Designing a minibinder against a MoaD/ThiS family protein from Euzebya

The surface that the binder covered on this target, a MoaD/ThiS family protein from Euzebya, comprised a proline-glycine-valine turn leading into a short helix, several nearby arginines, and a nonpolar strand running into the C-terminal tail. All structures and outcomes described here were computed, and nothing was measured.

Target sequence: MASTTVRLPGVLRPAIGGVREVSVNGTTVREAVEDLCRQHPTLTVRLFDEDGHLRRHVLCVHNGATTRLDDELALADGDELAILPAVSGG

Starting binder, 94 residues: SPPPFSLERFIEALRQGDFEEIIDEGERLVRDAEAGKVSEAEVERALLALLRALAKDPEYSELAHEFRRIAKTGEVSDLDLADDIIAYIKATRQ

The two are predicted to dock like this:
């Protein structure tokens, strides 16, 4: 179980009470993003579709590299995580 | 230490399509605006220049249109929008 912070984009700020970063825990990057959503349930529908997959218009950046959270990336303490909006309708 | 933000350098980088410089100057914009060294008017001018340039680039035109729409709502500050755009460009261009 590792701990880090997730940087959130300004476009999500109204949904999460103005915070820019959230401390999260997980053994994988996906688990850490799921922990983010447990802490801020309003983010779930913004980040994940009904099947539990990361929406097409959402980017997750882990240590400078984008991920779709499908690849079981291990999380280490001090890793850098960010969520970014991507282009999409809506 | 990094140089201060220059709107002139930022606009020139946008005109040249120099994404490394766009990212570098954009990060300076966010840093300096958070420190109170860039006026709200200058942040707005930088954001509009950024959106205009990206609207012309097929890779980023949909991003530019979506962010222009969000800017019109007034729900997110110009600085936060600029920061989001710069972070997105950086992530997609590695």
């Amino acid at each position: 179980m590792a701990s880090t912070t997730v940087r959130l984009p300004g476009v999500l700020r109204p949904a999460i009470g103005g915070v820019r970063e959230v401390s999260v825990n997980g053994t994988t990057v996906r688990e850490a993003v799921e922990d983010l959503c447990r802490q801020h349930p309003t983010l779930t529908v913004r980040l994940f579709d009904e099947d539990g997959h990361l929406r097409r218009h959402v980017l997750c950046v882990h240590n400078g590299a984008t991920t779709r959270l499908d690849d079981e990336l291990a999380l280490a303490d001090g890793d850098e995580l960010a969520i970014l909006p991507a282009v999409s309708g809506g | 230490s990094p140089p201060p933000f220059s709107l002139e350098r930022f606009i020139e980088a946008l005109r040249q399509g120099d994404f490394e410089e766009i990212i570098d100057e954009g990060e300076r914009l966010v840093r300096d605006a958070e420190a109170g060294k860039v006026s709200e008017a200058e942040v707005e001018r930088a954001l509009l220049a950024l959106l205009r340039a990206l609207a012309k680039d097929p890779e980023y035109s949909e991003l530019a249109h979506e962010f222009r729409r969000i800017a019109k709502t007034g729900e997110v500050s110009d600085l936060d929008l600029a920061d989001d755009i710069i972070a997105y460009i950086k992530a997609t261009r590695q």

The binder made contact mainly through its fourth and fifth helices. Its Glu34, Asp80 and Asp83 paired with target Arg20, Arg13 and Arg7, respectively, while its Asp84 hydrogen-bonded to the backbone of target Gly10 and Val11. Hydrophobic side chains covered target Val11 and the stretch from Leu84 to Val87. Each trial introduced mutations into the best binder so far, called the template.

Trial 1. With glutamate in place of Asp83 and threonine in place of Tyr88, the design was predicted to bind better and became the template. Both mutations lay in the fifth helix. The longer Glu83 kept the salt bridge to target Arg7 and also reached Arg20. Tyr88 had rested against target Leu59, Pro85 and Ala86, whereas threonine hydrogen-bonded to the Pro85 backbone. Binder Tyr60, Glu62 and Leu63 also gained contacts with target Val87, Ser88 and Pro85, respectively. Either mutation could have supplied the gain.

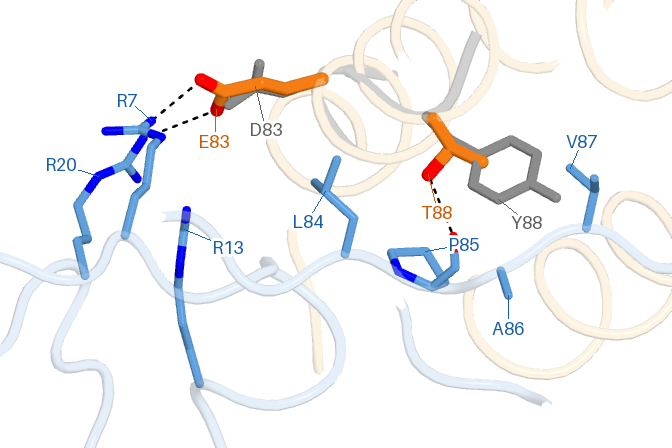
Threonine in place of Tyr88 and glutamate in place of Asp83 (old side chains gray, new orange), with target Arg7, Arg20, Pro85 and their neighbours in blue. In every panel, a dashed line is a polar contact in that particular model; the text counts only contacts that most of the models share.

Trial 2. Phenylalanine in place of Ile70 and lysine in place of Glu83 were predicted to weaken binding, and the template stayed. Ile70, in the fourth helix, had touched target Val11, and Glu83 had paired with target Arg7 and Arg20. The variant could not be placed reliably, leaving its contacts unknown. The arginines may have repelled lysine, or the ring may have crowded Val11.

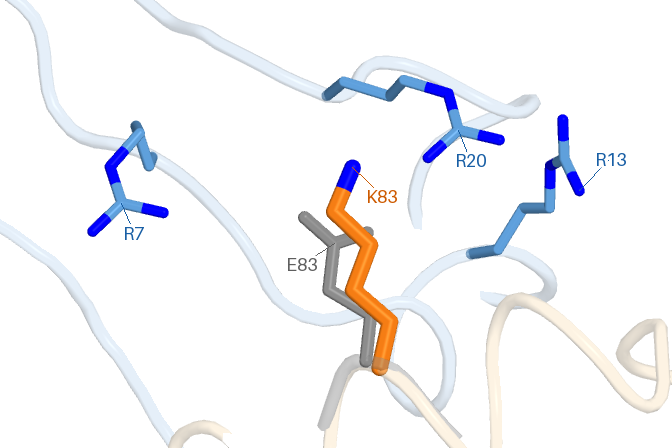
Lysine in place of Glu83, with target Arg7, Arg13 and Arg20.

Trial 3. Glutamate in place of Ile70, phenylalanine in place of Glu83 and leucine in place of Ala91 made a far poorer predicted binder. No dependable complex emerged. The mutations put a charge where target Val11 had met a hydrocarbon, removed an acid from the arginines, and enlarged a fifth-helix residue that had grazed target Val61, Thr66 and Leu84. Any of these could have contributed.

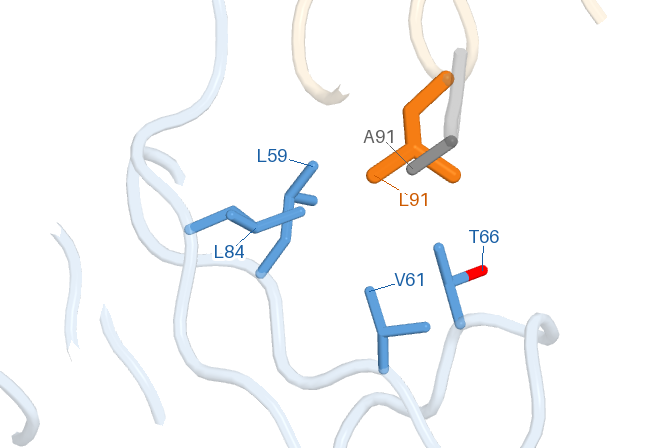
Leucine in place of Ala91, with target Leu59, Val61, Thr66 and Leu84.

Trial 4. For phenylalanine in place of Tyr60 and tryptophan in place of Asp80, the predicted effect was positive, and both were kept. Either ring at loop position 60 lay against target Val87. In the fifth helix, position 80 traded salt bridges with target Arg13 and Arg20 for packing against Gly10, Arg13 and Pro14. Glycine leaves the backbone exposed, which plausibly suited a broad, flat indole. Meanwhile, binder Glu83 picked up target Arg13, and binder Val76 shifted from target Gly10 to Val11, which binder Ile70 no longer touched.

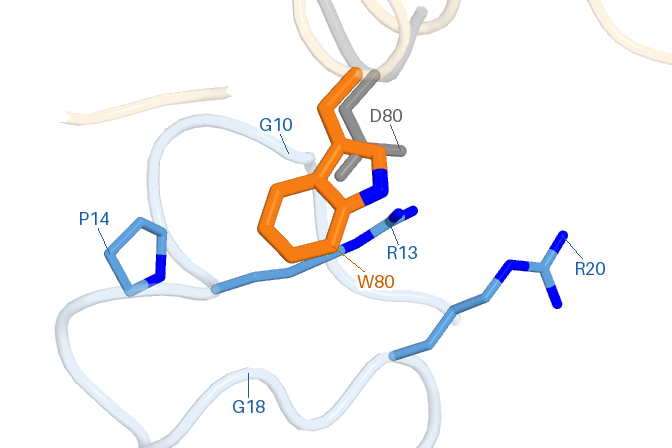
Tryptophan in place of Asp80, with target Gly10, Arg13, Pro14, Gly18 and Arg20.

Trial 5. Tyrosine in place of Phe67, methionine in place of Leu81 and asparagine in place of Asp84 were predicted to weaken binding greatly. Phe67, in the fourth helix, had spanned target Val11 and Pro85, while Leu81 had only brushed Val11. Asp84 had bonded to the Gly10 and Val11 backbone at the start of the target's helix, a setting that generally favors negative charge. Neutral asparagine may have served poorly there, although the variant's position was too uncertain to tell.

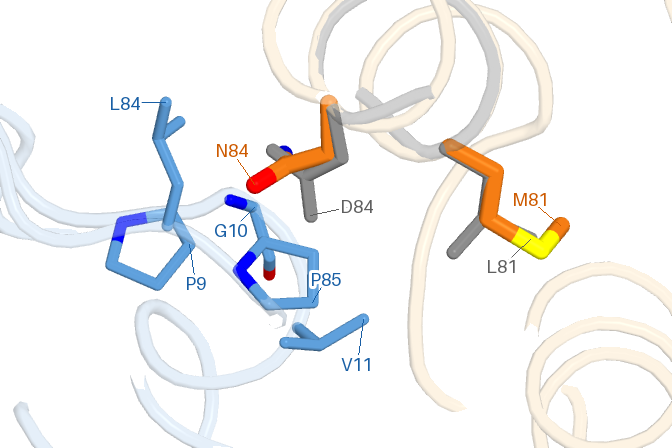
Asparagine in place of Asp84 and methionine in place of Leu81, overlaid on the template's pose near target Pro9, Gly10 and Val11.

Trial 6. Carrying arginine in place of His65 and valine in place of Thr88, the variant was predicted to bind more weakly. Position 65, in the fourth helix, had no lasting target contact in either form. Val88 touched target Pro85 and Val87 but lacked the hydroxyl for the backbone hydrogen bond. Binder Leu63 and Asp84 also lost contact with target Pro85, and binder Thr92 with target Val87. Those losses may have outweighed the new packing.

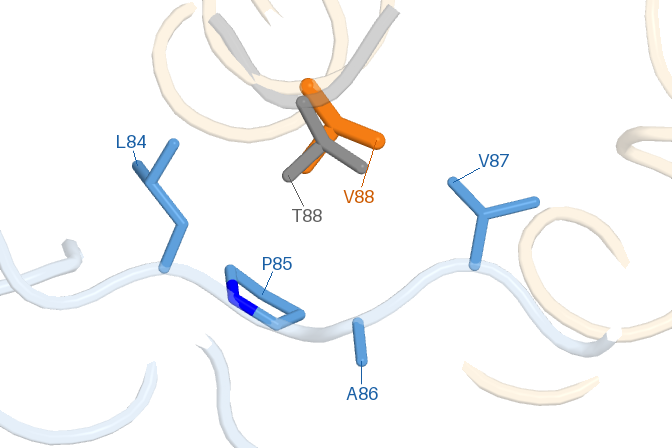
Valine in place of Thr88, with target Leu84, Pro85, Ala86 and Val87.

Trial 7. Arginine in place of Lys37 and aspartate in place of Trp80 had a negative predicted effect. Loop position 37 did not steadily engage the target before or after. Asp80 recovered its salt bridges with target Arg13 and Arg20, and binder Ile70 and Val76 regained target Val11 and Gly10, respectively. These contacts apparently failed to make up for the indole's coverage of target Gly10, Arg13 and Pro14.

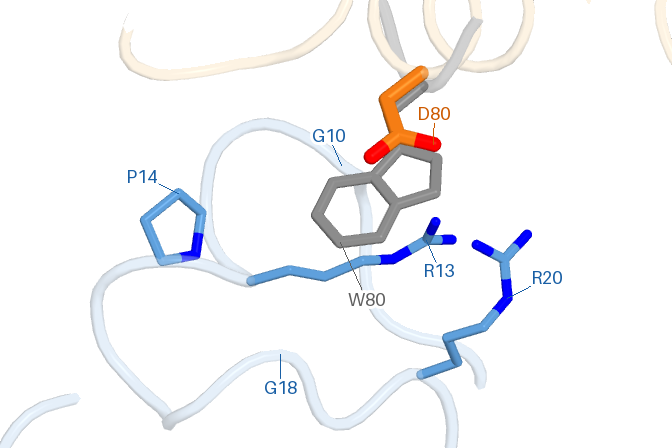
Aspartate in place of Trp80, with target Gly10, Arg13, Pro14 and Arg20.

Trial 8. With tyrosine in place of Phe67 and phenylalanine in place of Asp84, the design was predicted to bind far worse. Its placement was unresolved, but a phenyl ring cannot reproduce aspartate's hydrogen bonds to target Gly10 and Val11, and it may have been too bulky beside Pro9 and Pro85. Because Tyr67 was also present in trial 5, the two positions could not be judged separately.

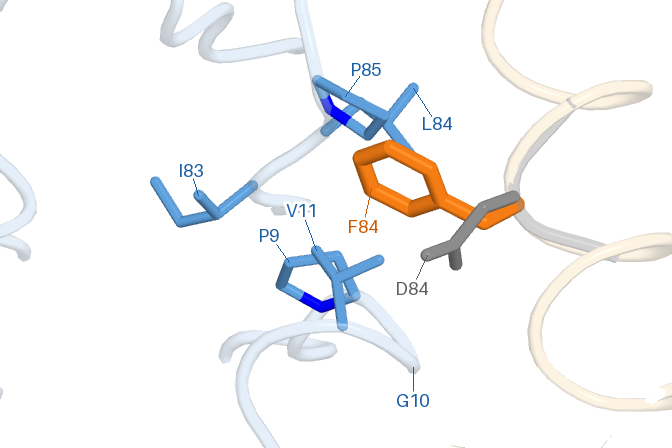
Phenylalanine in place of Asp84, overlaid on the template's pose near target Pro9, Gly10, Val11 and Pro85.

Trial 9. Valine in place of Leu63 and methionine in place of Glu75 gave a much poorer predicted binder. Leu63 had reached from the fourth helix to target Pro85, while loop residue Glu75 had skimmed target Pro14. Valine is shorter than leucine and less suited to helices, but without a trustworthy model of the complex the cause remained open.

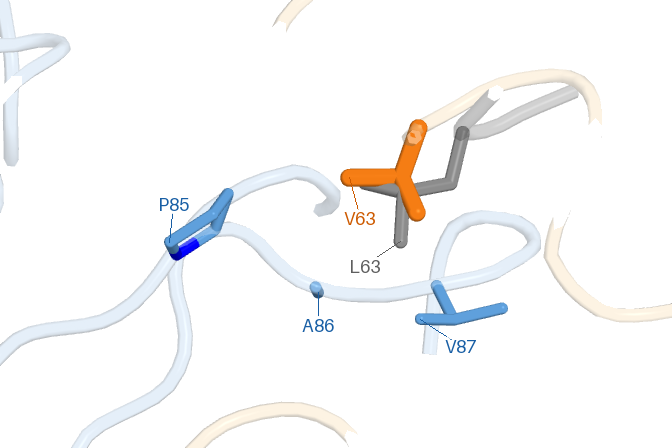
Valine in place of Leu63, with target Pro85, Ala86 and Val87.

Trial 10. Alanine in place of Arg9, tyrosine in place of Phe67, and valine in place of both Thr88 and Ala91 were predicted to strengthen binding, and all entered the template. Position 9, in the first helix, made no steady contact. Tyr67 kept the packing against target Val11 and Pro85, Val88 lay against Pro85, and Val91 turned a glancing approach to target Val61 into hydrophobic packing. Binder Ile70 regained target Val11 and binder Trp80 reached target Gly18, although Asp84 lost its contact with Pro85. The fuller nonpolar fit may explain the gain, but no mutation was isolated, and Val88 had also appeared in the weaker trial 6. That Tyr67 was tolerated here pointed toward the loss of Asp84 as the problem in trials 5 and 8.

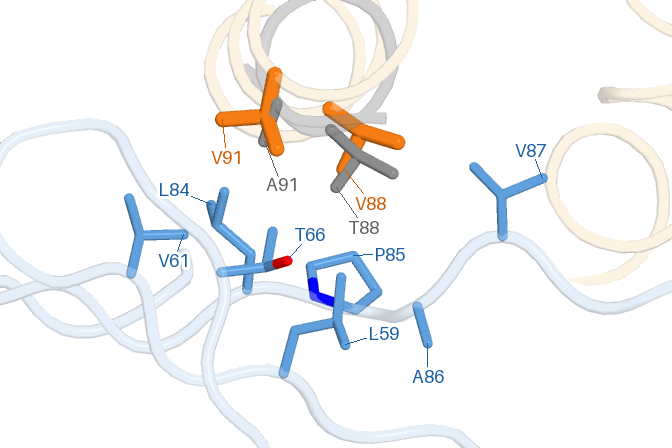
Valine in place of both Thr88 and Ala91, with target Val61, Leu84, Pro85 and their neighbours.

Trial 11. For glutamine in place of Leu63 and glutamate in place of Asp84, the predicted effect was strongly negative. No reliable arrangement was found. Glutamate preserved the charge, but its extra length may have misaligned the hydrogen bonds to target Gly10 and Val11. Polar glutamine may equally have been a poor partner for target Pro85, which leucine had covered.

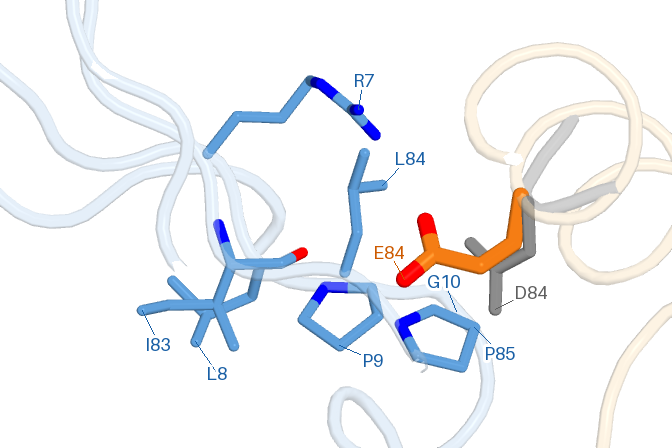
Glutamate in place of Asp84, overlaid on the template's pose near target Arg7, Pro9, Gly10 and Pro85.

Trial 12. A variant with leucine in place of Glu34, isoleucine in place of Glu62, alanine in place of Glu83 and arginine in place of Ala87 was predicted to bind worse. It also sat differently on the target. Position 34, in the second helix, exchanged its salt bridge with target Arg20 for a backbone hydrogen bond to Arg7 and contact with Val61. Position 62 lost its hydrogen bond to target Ser88. Ala83 met target Thr66 instead of Arg7 and Arg13, and Arg87 met target Thr66 and Arg68 instead of Leu84. The acids had probably helped orient the binder.

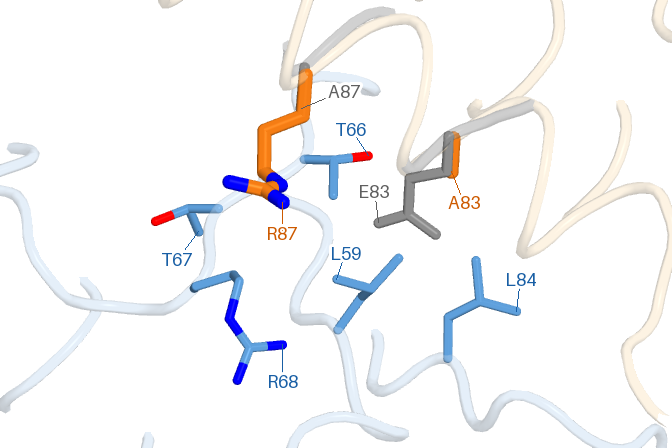
Alanine in place of Glu83 and arginine in place of Ala87, with the template overlaid on the variant's pose near target Thr66, Arg68 and Leu84.

Trial 13. With aspartate in place of Glu34, arginine in place of Lys56 and tyrosine in place of Phe60, the design was predicted to bind more tightly and became the template. Asp34 still paired with target Arg20, Tyr60 still lay against target Val87, and position 56, in the third helix, still had no stable partner on the target. The contacts did not explain the improvement.

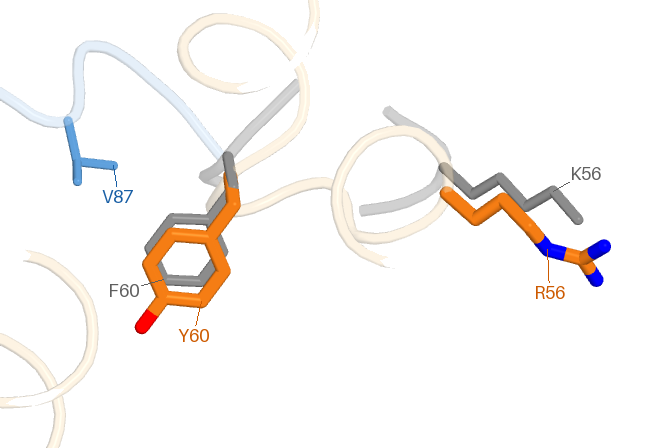
Tyrosine in place of Phe60 and arginine in place of Lys56, with target Val87.

Trial 14. Arginine in place of Glu8 and aspartate in place of Trp80 were predicted to weaken binding sharply. Asp80 touched target Gly10 and paired with Arg13 and Arg20, but gave up the indole's contacts with Pro14 and Gly18. As in trial 7, broad packing seemed more valuable here than salt bridges. Position 8, in the first helix, had no persistent target contact either way, though its charge reversal may have contributed.

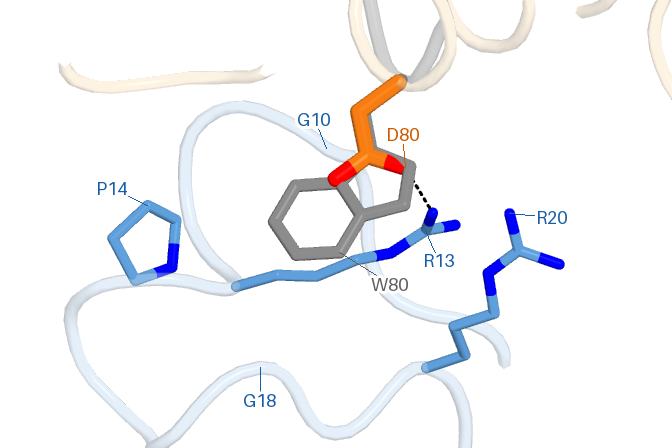
Aspartate in place of Trp80, with target Gly10, Arg13, Pro14, Gly18 and Arg20.

Trial 15. Leucine in place of Pro58, glutamine in place of Glu59, tyrosine in place of Trp80 and aspartate in place of Leu81 produced a far poorer predicted binder, with no well-defined complex. Loop positions 58 and 59 had made little or no contact. Tyrosine offered a smaller ring to the patch around target Pro14, and a charge at position 81, at the edge of target Val11, may have disturbed the interface or the binder's own fold.

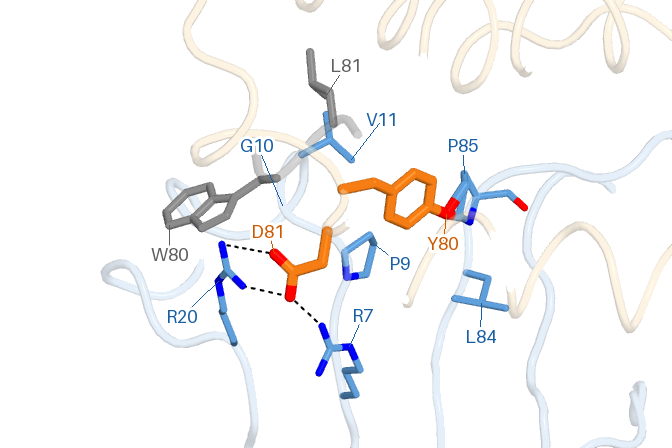
Tyrosine in place of Trp80 and aspartate in place of Leu81, with target Pro9, Gly10, Val11 and their neighbours.

Trial 16. With asparagine in place of Asp34, arginine in place of Glu83, phenylalanine in place of Ala87 and serine in place of Thr92, the variant was predicted to bind much more weakly. Its contacts could not be established. It had lost the acids serving target Arg7, Arg13 and Arg20 and added a positive charge, making repulsion plausible. Phenylalanine may also have crowded target Leu84, while serine offered target Val87 less surface than threonine had.

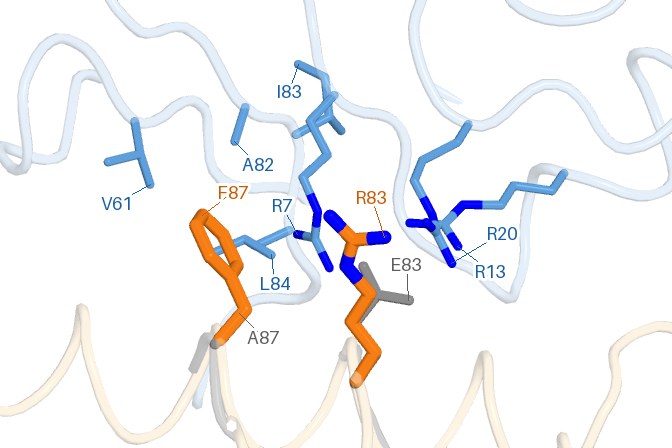
Arginine in place of Glu83 and phenylalanine in place of Ala87, overlaid on the template's pose near target Arg7, Arg13, Arg20 and Leu84.

The best design was the template from trial 13, which had a confidently modelled interface and was predicted to bind far better than the start. It differed by Ala9, Asp34, Arg56, Tyr67, Trp80, Glu83, Val88 and Val91, with position 60 back at its original tyrosine.

Final sequence: SPPPFSLEAFIEALRQGDFEEIIDEGERLVRDADAGKVSEAEVERALLALLRALARDPEYSELAHEYRRIAKTGEVSDLWLAEDIIAVIKVTRQ

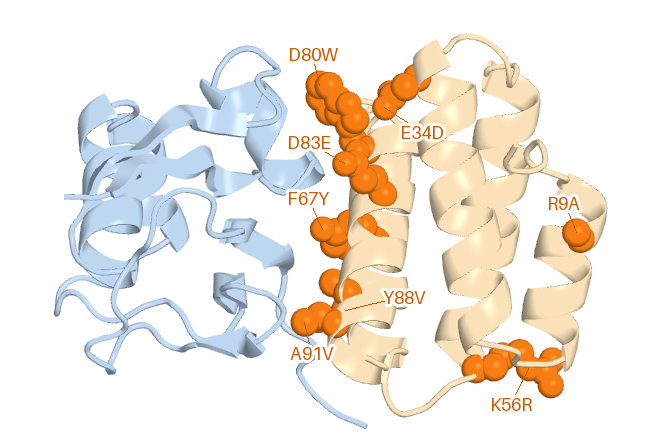
The final complex, with the target pale blue, the binder pale orange and side chains that differ from the start as orange spheres.

For this target, the predictions favored an interface centred on the binder's fifth helix: aspartate at 84 to meet the backbone of target Gly10 and Val11, tryptophan at 80 to cover the patch around target Pro14, and acids at 83 and, from the second helix, 34 to pair with the target's arginines. Around these, they favored binder Leu63, Ile70 and aromatic rings at 60 and 67 against target Val11, Pro85 and Val87, with compact side chains at binder positions 87, 88 and 91 facing the target's nonpolar strands. They disfavored variants that replaced Asp84 or Leu63, gave up Trp80, removed the acid at 83 or put a large residue at 87. Because mutations always came in groups, each of these preferences remained an inference.